Side-chain swaps in a minibinder for a Mycoplasmopsis cupin protein

The target was the Cupin 2 conserved barrel domain-containing protein from Mycoplasmopsis.

Target sequence: MDKQISFLSTYNFTKFNFSNLKKGKEKFDLIYDSKNFYIQIIYSKKVNSSWMKNDTIENVFLLKGKAILEDENKNIIKMKKGDFLTIKEELKHKINWSSRKCIWIALHHK

Starting minibinder, 89 residues: MSERLSLEDLIFIRAFLFRLLRDGRRPERIEEIARRFERRGPSPAVIRRIRRLASALYDLDGDGMEFIVQGYLEDLQDEREAAARREAR

The predicted pose of the binder on its target:
Amino acid sequence: MDKQISFLSTYNFTKFNFSNLKKGKEKFDLIYDSKNFYIQIIYSKKVNSSWMKNDTIENVFLLKGKAILEDENKNIIKMKKGDFLTIKEELKHKINWSSRKCIWIALHHK
Amino acid sequence: MSERLSLEDLIFIRAFLFRLLRDGRRPERIEEIARRFERRGPSPAVIRRIRRLASALYDLDGDGMEFIVQGYLEDLQDEREAAARREAR
Repeated sequence: MDKQISFLSTYNFTKFNFSNLKKGKEKFDLIYDSKNFYIQIIYSKKVNSSWMKNDTIENVFLLKGKAILEDENKNIIKMKKGDFLTIKEELKHKINWSSRKCIWIALHHK
Repeated sequence: MSERLSLEDLIFIRAFLFRLLRDGRRPERIEEIARRFERRGPSPAVIRRIRRLASALYDLDGDGMEFIVQGYLEDLQDEREAAARREAR
């Protein structure tokens, strides 16, 4: 007997009010969470982050704005709207600069 | 600490950013262009913005400078649209 499958919900990132986000900060919205992975929308405002790393692979698209990223091997990546980046687990990286209105969608493996 | 600027002020800043894209690939040119726009700036708030925008560019090569200036223009377009809506009321 087949289960009925239907649309579940929608999410719209275009309505976020950056006035409520402090300079240098990010807001994370978890939009999907499962056993194997989760998806976040990330809002960034003029970010210059500390060094960070993930326990698992992160696949990220830039939906709006621009950013400059650096990894621990001194590789510089300039990302603009539409760009995609895979960040391998344990790779140290940082955001050197981001535009005032910067929106990402990130998929994190578990 | 963001100041609300008029649409006219934002158009002045846009002119500065376009001049950087045209002529500002070297740090000394960026400073020269910034000083020219500061002398003609319509208000202290505009002059402070120009100084802040320029100060982030001096340690970059020409490609890095252009990348950030294009980001500034994208942010400024959003700010100009908001100002236009306020002034149309």

All structures and binding outcomes described here were predicted by computation, and none came from an assay.

Round 1 applied p.Phe67Gly to helix 4 of the starting binder, whose placement on the target was too uncertain to assign contacts. Predicted affinity fell. The variant was equally hard to place, although glycine generally destabilizes helices and offers no side chain for packing.

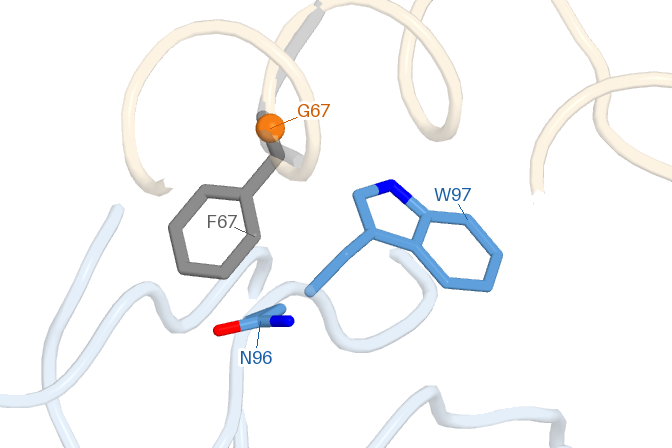
The p.Phe67Gly site, with the old binder superposed on the new pose near target Asn96 and Trp97 (old side chain gray, new orange, target blue). Here and below, any dashes link polar atoms that lie close in one sampled model; the text counts only contacts that most of the models share.

Round 2 made p.Gln70Lys/p.Glu74Asp at two other helix 4 positions without known partners. The pair was expected to reduce affinity. It added positive charge and shortened an acid, but no reliable pose emerged to show which mattered.

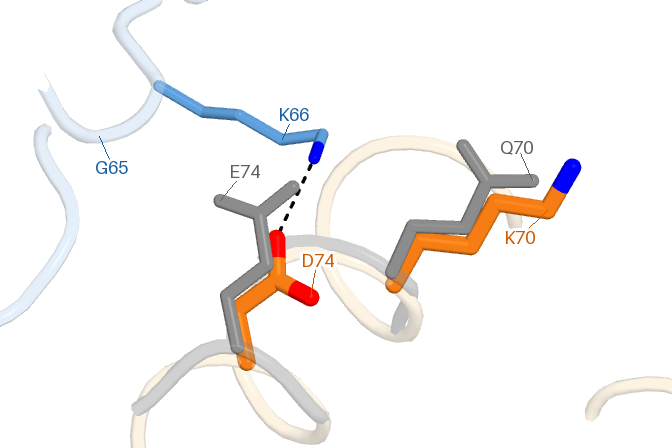
The p.Gln70Lys/p.Glu74Asp swaps beside target Gly65 and Lys66.

Round 3 combined p.Asp63Asn/p.Gly64Asp/p.Glu74Asp in the same helix, again with no established contacts. This was predicted to be neutral, and the starting design remained the incumbent. Net charge was unchanged and the binding mode stayed unresolved.

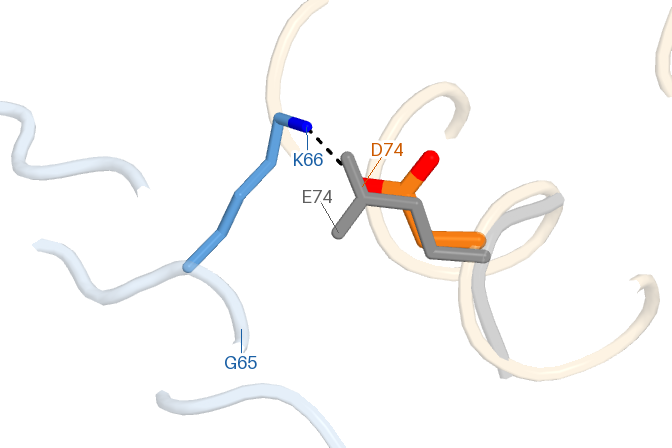
The p.Glu74Asp swap beside target Gly65 and Lys66.

In round 4, p.Phe67Ile/p.Ile68Val/p.Asp75Arg altered three helix 4 residues whose partners were unknown. Predicted affinity dropped. Smaller hydrophobic side chains or the charge reversal could have been responsible, but there was no dependable interface to inspect.

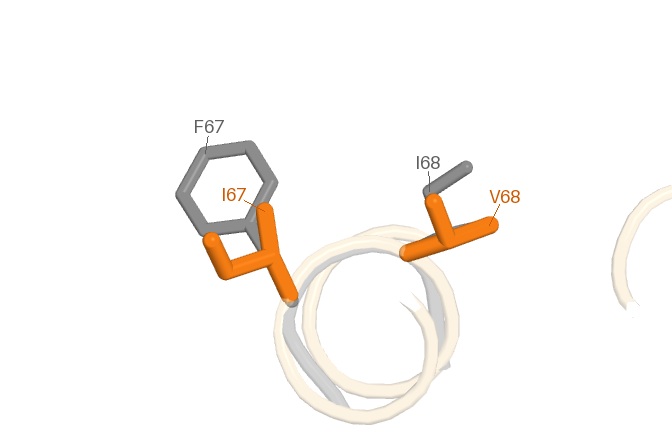
The p.Phe67Ile/p.Ile68Val sites, with the old binder superposed on the new pose and no target residue close enough to draw.

Round 5 tested p.Phe67Tyr/p.Gln70Met, still without assignable contacts. The swaps were predicted to be deleterious and gave no settled pose. Retaining an aromatic ring at binder position 67 was not enough in this combination.

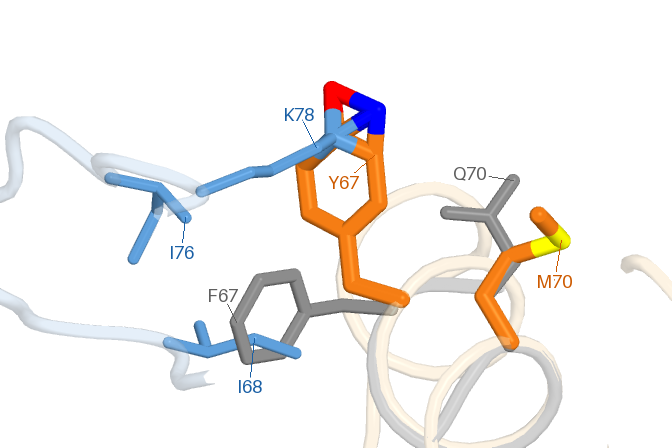
The p.Phe67Tyr/p.Gln70Met sites near target Ile68, Ile76 and Lys78, with the old binder superposed on the new pose.

Round 6 introduced p.Gly64Leu at a helix 4 glycine with no known partner. Predicted affinity rose, and the variant became the incumbent. The binder now had a defined pose, with Leu64 grazing target Ile68 and Ile76. Leucine probably steadied the helix while offering a nonpolar surface to those isoleucines, which the aspartate of round 3 could not do.

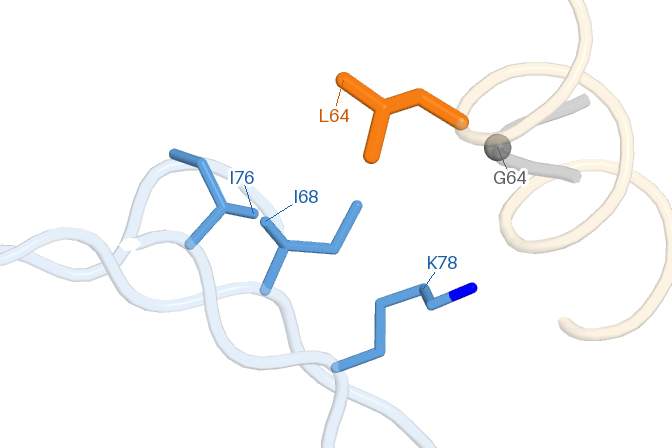
The p.Gly64Leu swap with target Ile68, Ile76 and Lys78.

Round 7 made p.Met1Tyr/p.Arg52Phe/p.Glu79Pro. Binder Met1 had no persistent contact, Arg52 in helix 3 lay near the like-charged target Lys23, and Glu79 in helix 4 brushed target Arg100. Predicted affinity fell sharply. The pose became uncertain, possibly because proline disrupted helix 4 and outweighed any relief from charge repulsion.

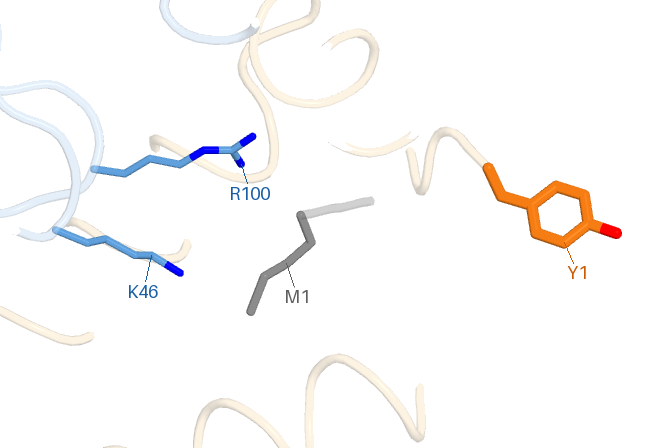
The p.Met1Tyr swap near target Lys46 and Arg100, with the variant superposed on the earlier pose.

Round 8 applied p.Glu74Met/p.Glu79Leu. Binder Glu74 had packed against target Lys66 and formed a salt bridge with it, while Glu79 lightly touched target Arg100. The pair was expected to reduce affinity greatly. No trustworthy pose remained, plausibly because two acids facing basic residues had become nonpolar.

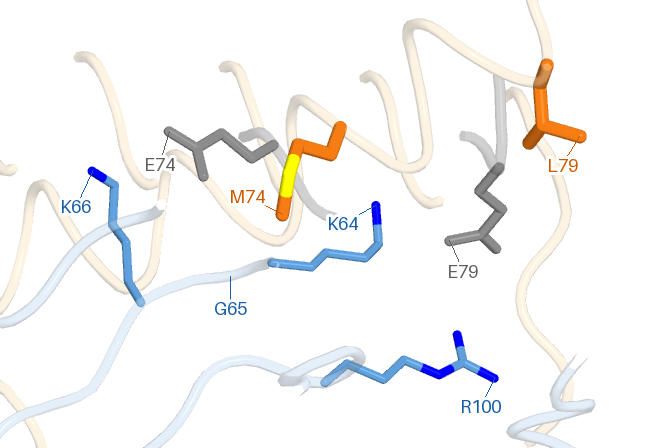
The p.Glu74Met/p.Glu79Leu swaps near target Lys64, Lys66 and Arg100, with the variant superposed on the earlier pose.

In round 9, p.Ile68Phe/p.Tyr72Val replaced two binder residues resting on target Trp97, the first also touching the target's own Ile68. This was predicted to be deleterious. The interface was no longer well defined, perhaps because one side chain crowded the tryptophan while the other lost its aromatic packing.

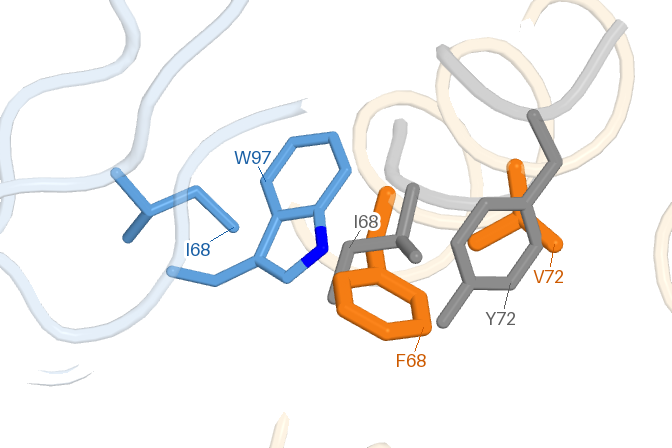
The p.Ile68Phe/p.Tyr72Val swaps with target Ile68 and Trp97.

Round 10 tested p.Phe67Ile/p.Glu79Tyr. Binder Phe67 had lain against target Lys66, Ile68, Lys78 and Trp97, and Glu79 at the edge of target Arg100. Predicted affinity dropped steeply. The variant could not be placed reliably. Isoleucine probably covered less of the patch than the ring had, although the lost acid may also have contributed.

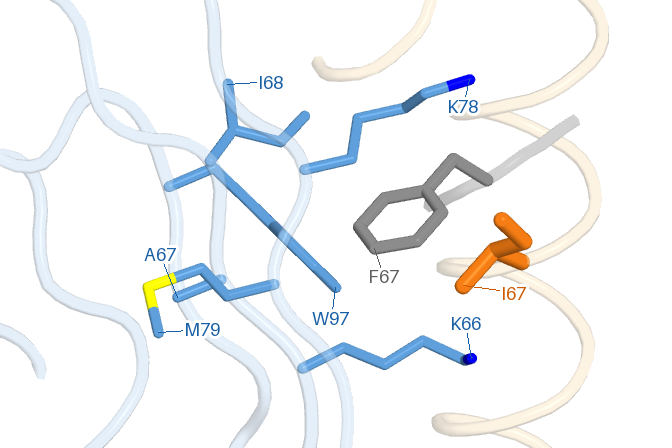
The p.Phe67Ile swap among target Lys66, Ile68, Lys78 and Trp97, with the variant superposed on the earlier pose.

Round 11 combined p.Leu64Ser/p.Asp75Gln. Binder Leu64 had skimmed target Ile68 and Ile76, while Asp75 packed against target Arg100 and hydrogen-bonded to its backbone. The swaps were predicted to be strongly deleterious. The pose was lost, consistent with removing both a hydrophobic contact and a short acid suited to that basic loop.

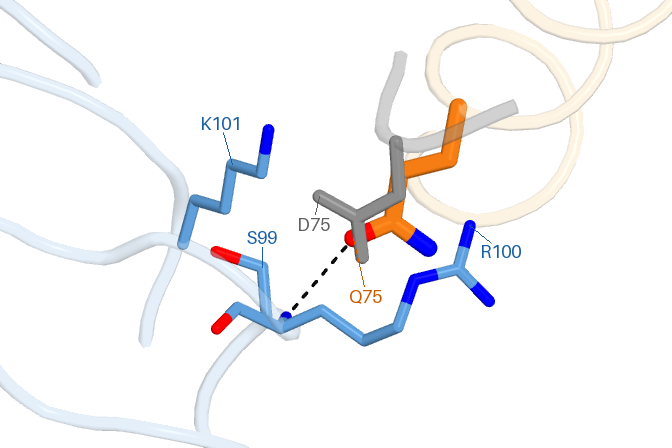
The p.Asp75Gln swap with target Ser99, Arg100 and Lys101.

Round 12 made p.Asp63Tyr/p.Leu64Gln, replacing a salt bridge partner of target Lys78 and the leucine beside target Ile68 and Ile76. A large fall in predicted affinity followed. No clear pose survived. As in round 11, a polar residue at binder position 64 probably suited the isoleucines poorly, though the bulky tyrosine could have shared the blame.

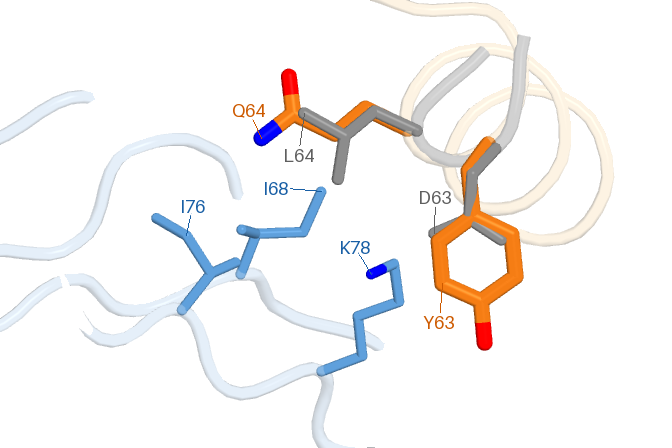
The p.Asp63Tyr/p.Leu64Gln swaps with target Ile68, Ile76 and Lys78.

Round 13 applied p.Arg52Glu/p.Ala56Asp in helix 3, where Arg52 sat near target Lys23 and Ala56 had no lasting contact. The pair was expected to enhance affinity and was carried forward. Glu52 formed salt bridges with target Lys23, Lys46 and Arg100, and Asp56 with Lys46. Binder Tyr72 and Asp75 gained hydrogen bonds to target Trp97 and the Lys101 backbone, respectively, although binder Arg49 now approached the like-charged Arg100. Turning repulsion into attraction at this basic cluster was the likely benefit.

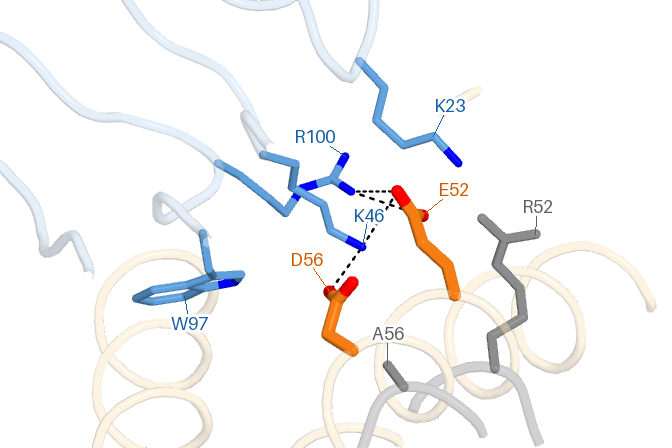
The p.Arg52Glu/p.Ala56Asp swaps with target Lys23, Lys46, Trp97 and Arg100.

In round 14, p.Asp63Ser/p.Ala82Glu changed two helix 4 residues that lacked stable contacts in the new incumbent. Predicted affinity rose, and both swaps were kept. Ser63 lightly touched target Lys78, and Glu82 formed a salt bridge with target Lys101. Binder Glu3 also paired with target Lys45, Arg49 packed against target Arg100, and Asp56 replaced Tyr72 as the hydrogen-bond partner of target Trp97. The added charge pairs may have explained the gain.

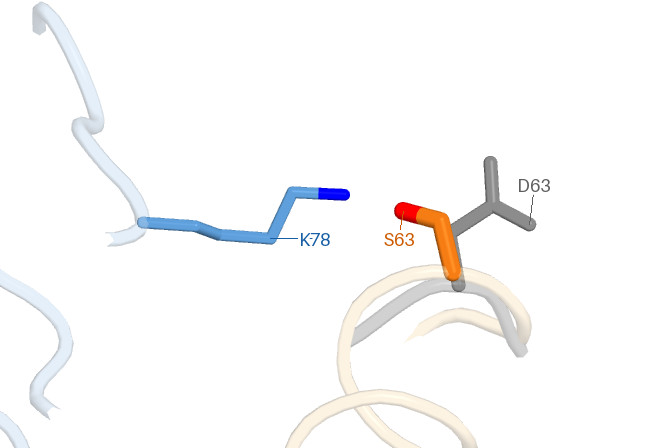
The p.Asp63Ser swap beside target Lys78.

Round 15 tested p.Met1Asn/p.Pro42Ser/p.Ile68Val. The two loop residues had no regular partners, whereas binder Ile68 packed against target Ile68 and Trp97. The set was predicted to be beneficial and became the incumbent. Asn1 grazed target Ser19, Ser42 made no steady contact, and Val68 retained only the tryptophan. These contacts did not explain the gain, but valine, also present in round 4, was tolerated here.

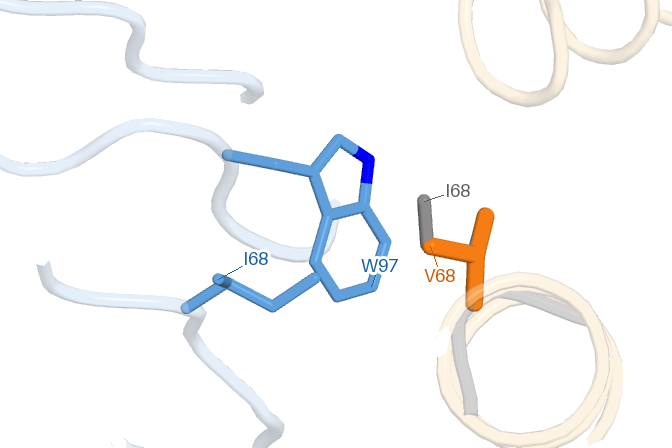
The p.Ile68Val swap with target Ile68 and Trp97.

Round 16 introduced p.Leu10Ala/p.Arg80Ile in helices 1 and 4, where neither residue engaged the target. Predicted affinity increased, and the pair was retained. Neither replacement made a steady contact, so any benefit was presumably indirect, perhaps through the fold or a lower positive charge.

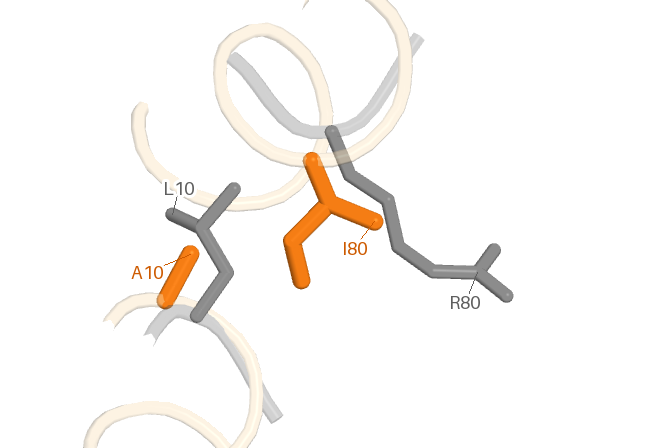
The p.Leu10Ala/p.Arg80Ile swaps, with no target residue close enough to draw.

Round 17 made p.Phe37Tyr/p.Gly41Ala in helix 2 and the following loop, also at positions without target partners. This was expected to reduce affinity substantially. The new residues made no steady contacts either, but binder Asp56 lost its hydrogen bond and packing with target Trp97, and Arg49 lost its packing with target Arg100. Binder Tyr72 gained packing with target Lys46 and a hydrogen bond to Trp97. A change within the fold may have shifted helix 3.

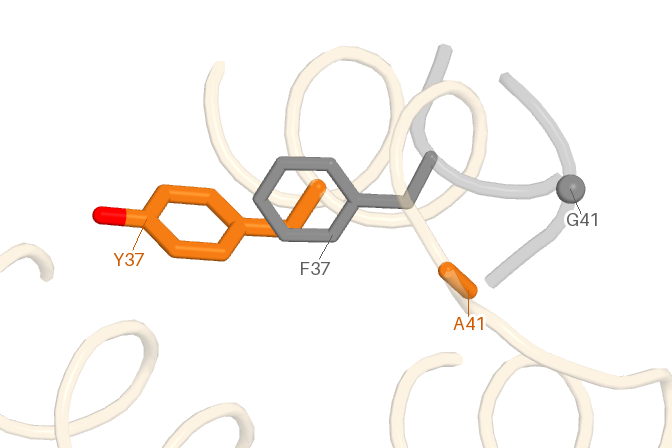
The p.Phe37Tyr/p.Gly41Ala swaps, with no target residue close enough to draw.

The best design was the round 16 incumbent, carrying the swaps from rounds 6, 13, 14, 15 and 16. Its predicted affinity was far above that of the start, and its interface was modelled with confidence.

Final sequence: NSERLSLEDAIFIRAFLFRLLRDGRRPERIEEIARRFERRGSSPAVIRRIRELASDLYDLDGSLMEFVVQGYLEDLQDEIEEAARREAR

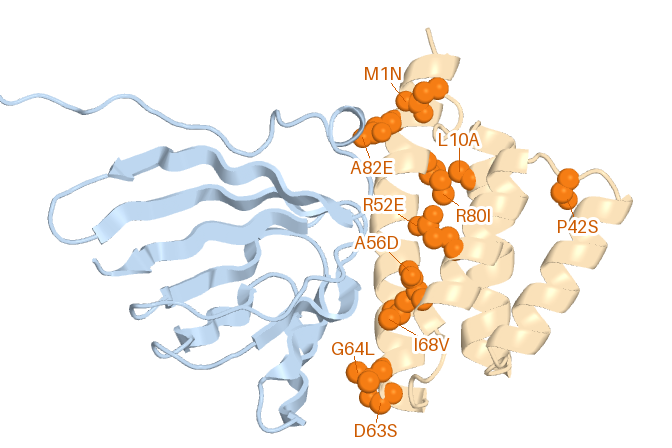
The final complex, with the target pale blue, the binder pale orange and side chains that differ from the start as orange spheres.

The predictions favored nonpolar side chains on helix 4 against the target patch around Ile68, Ile76 and Trp97. Binder Phe67 had the broadest contacts, Leu64 covered the isoleucines, and Val68 and Tyr72 rested on the tryptophan, with Tyr72 also hydrogen-bonding to target Lys46. At the margin, a small polar Ser63 hydrogen-bonded to target Lys78, and Gln70 packed against target Lys66.

Around that patch, the predictions favored acids facing the target's basic residues. Binder Glu3, Glu52 and Asp56 together engaged target Lys23, Lys45, Lys46 and Arg100. Binder Glu74, Asp78 and Glu82 paired with target Lys66, Lys64 and Lys101, respectively, while Asp75 bonded to the backbone of target Arg100 and Lys101.

The predictions argued against replacing binder Phe67, Tyr72, Asp75 or Glu79, putting a polar residue at 64, enlarging 68, removing the charge at 74, or keeping arginine at 52. Most of this evidence came from combined swaps, so individual contributions remained uncertain. Positions away from the target also mattered, and the predictions favored leaving binder Phe37 and Gly41 unchanged as a pair.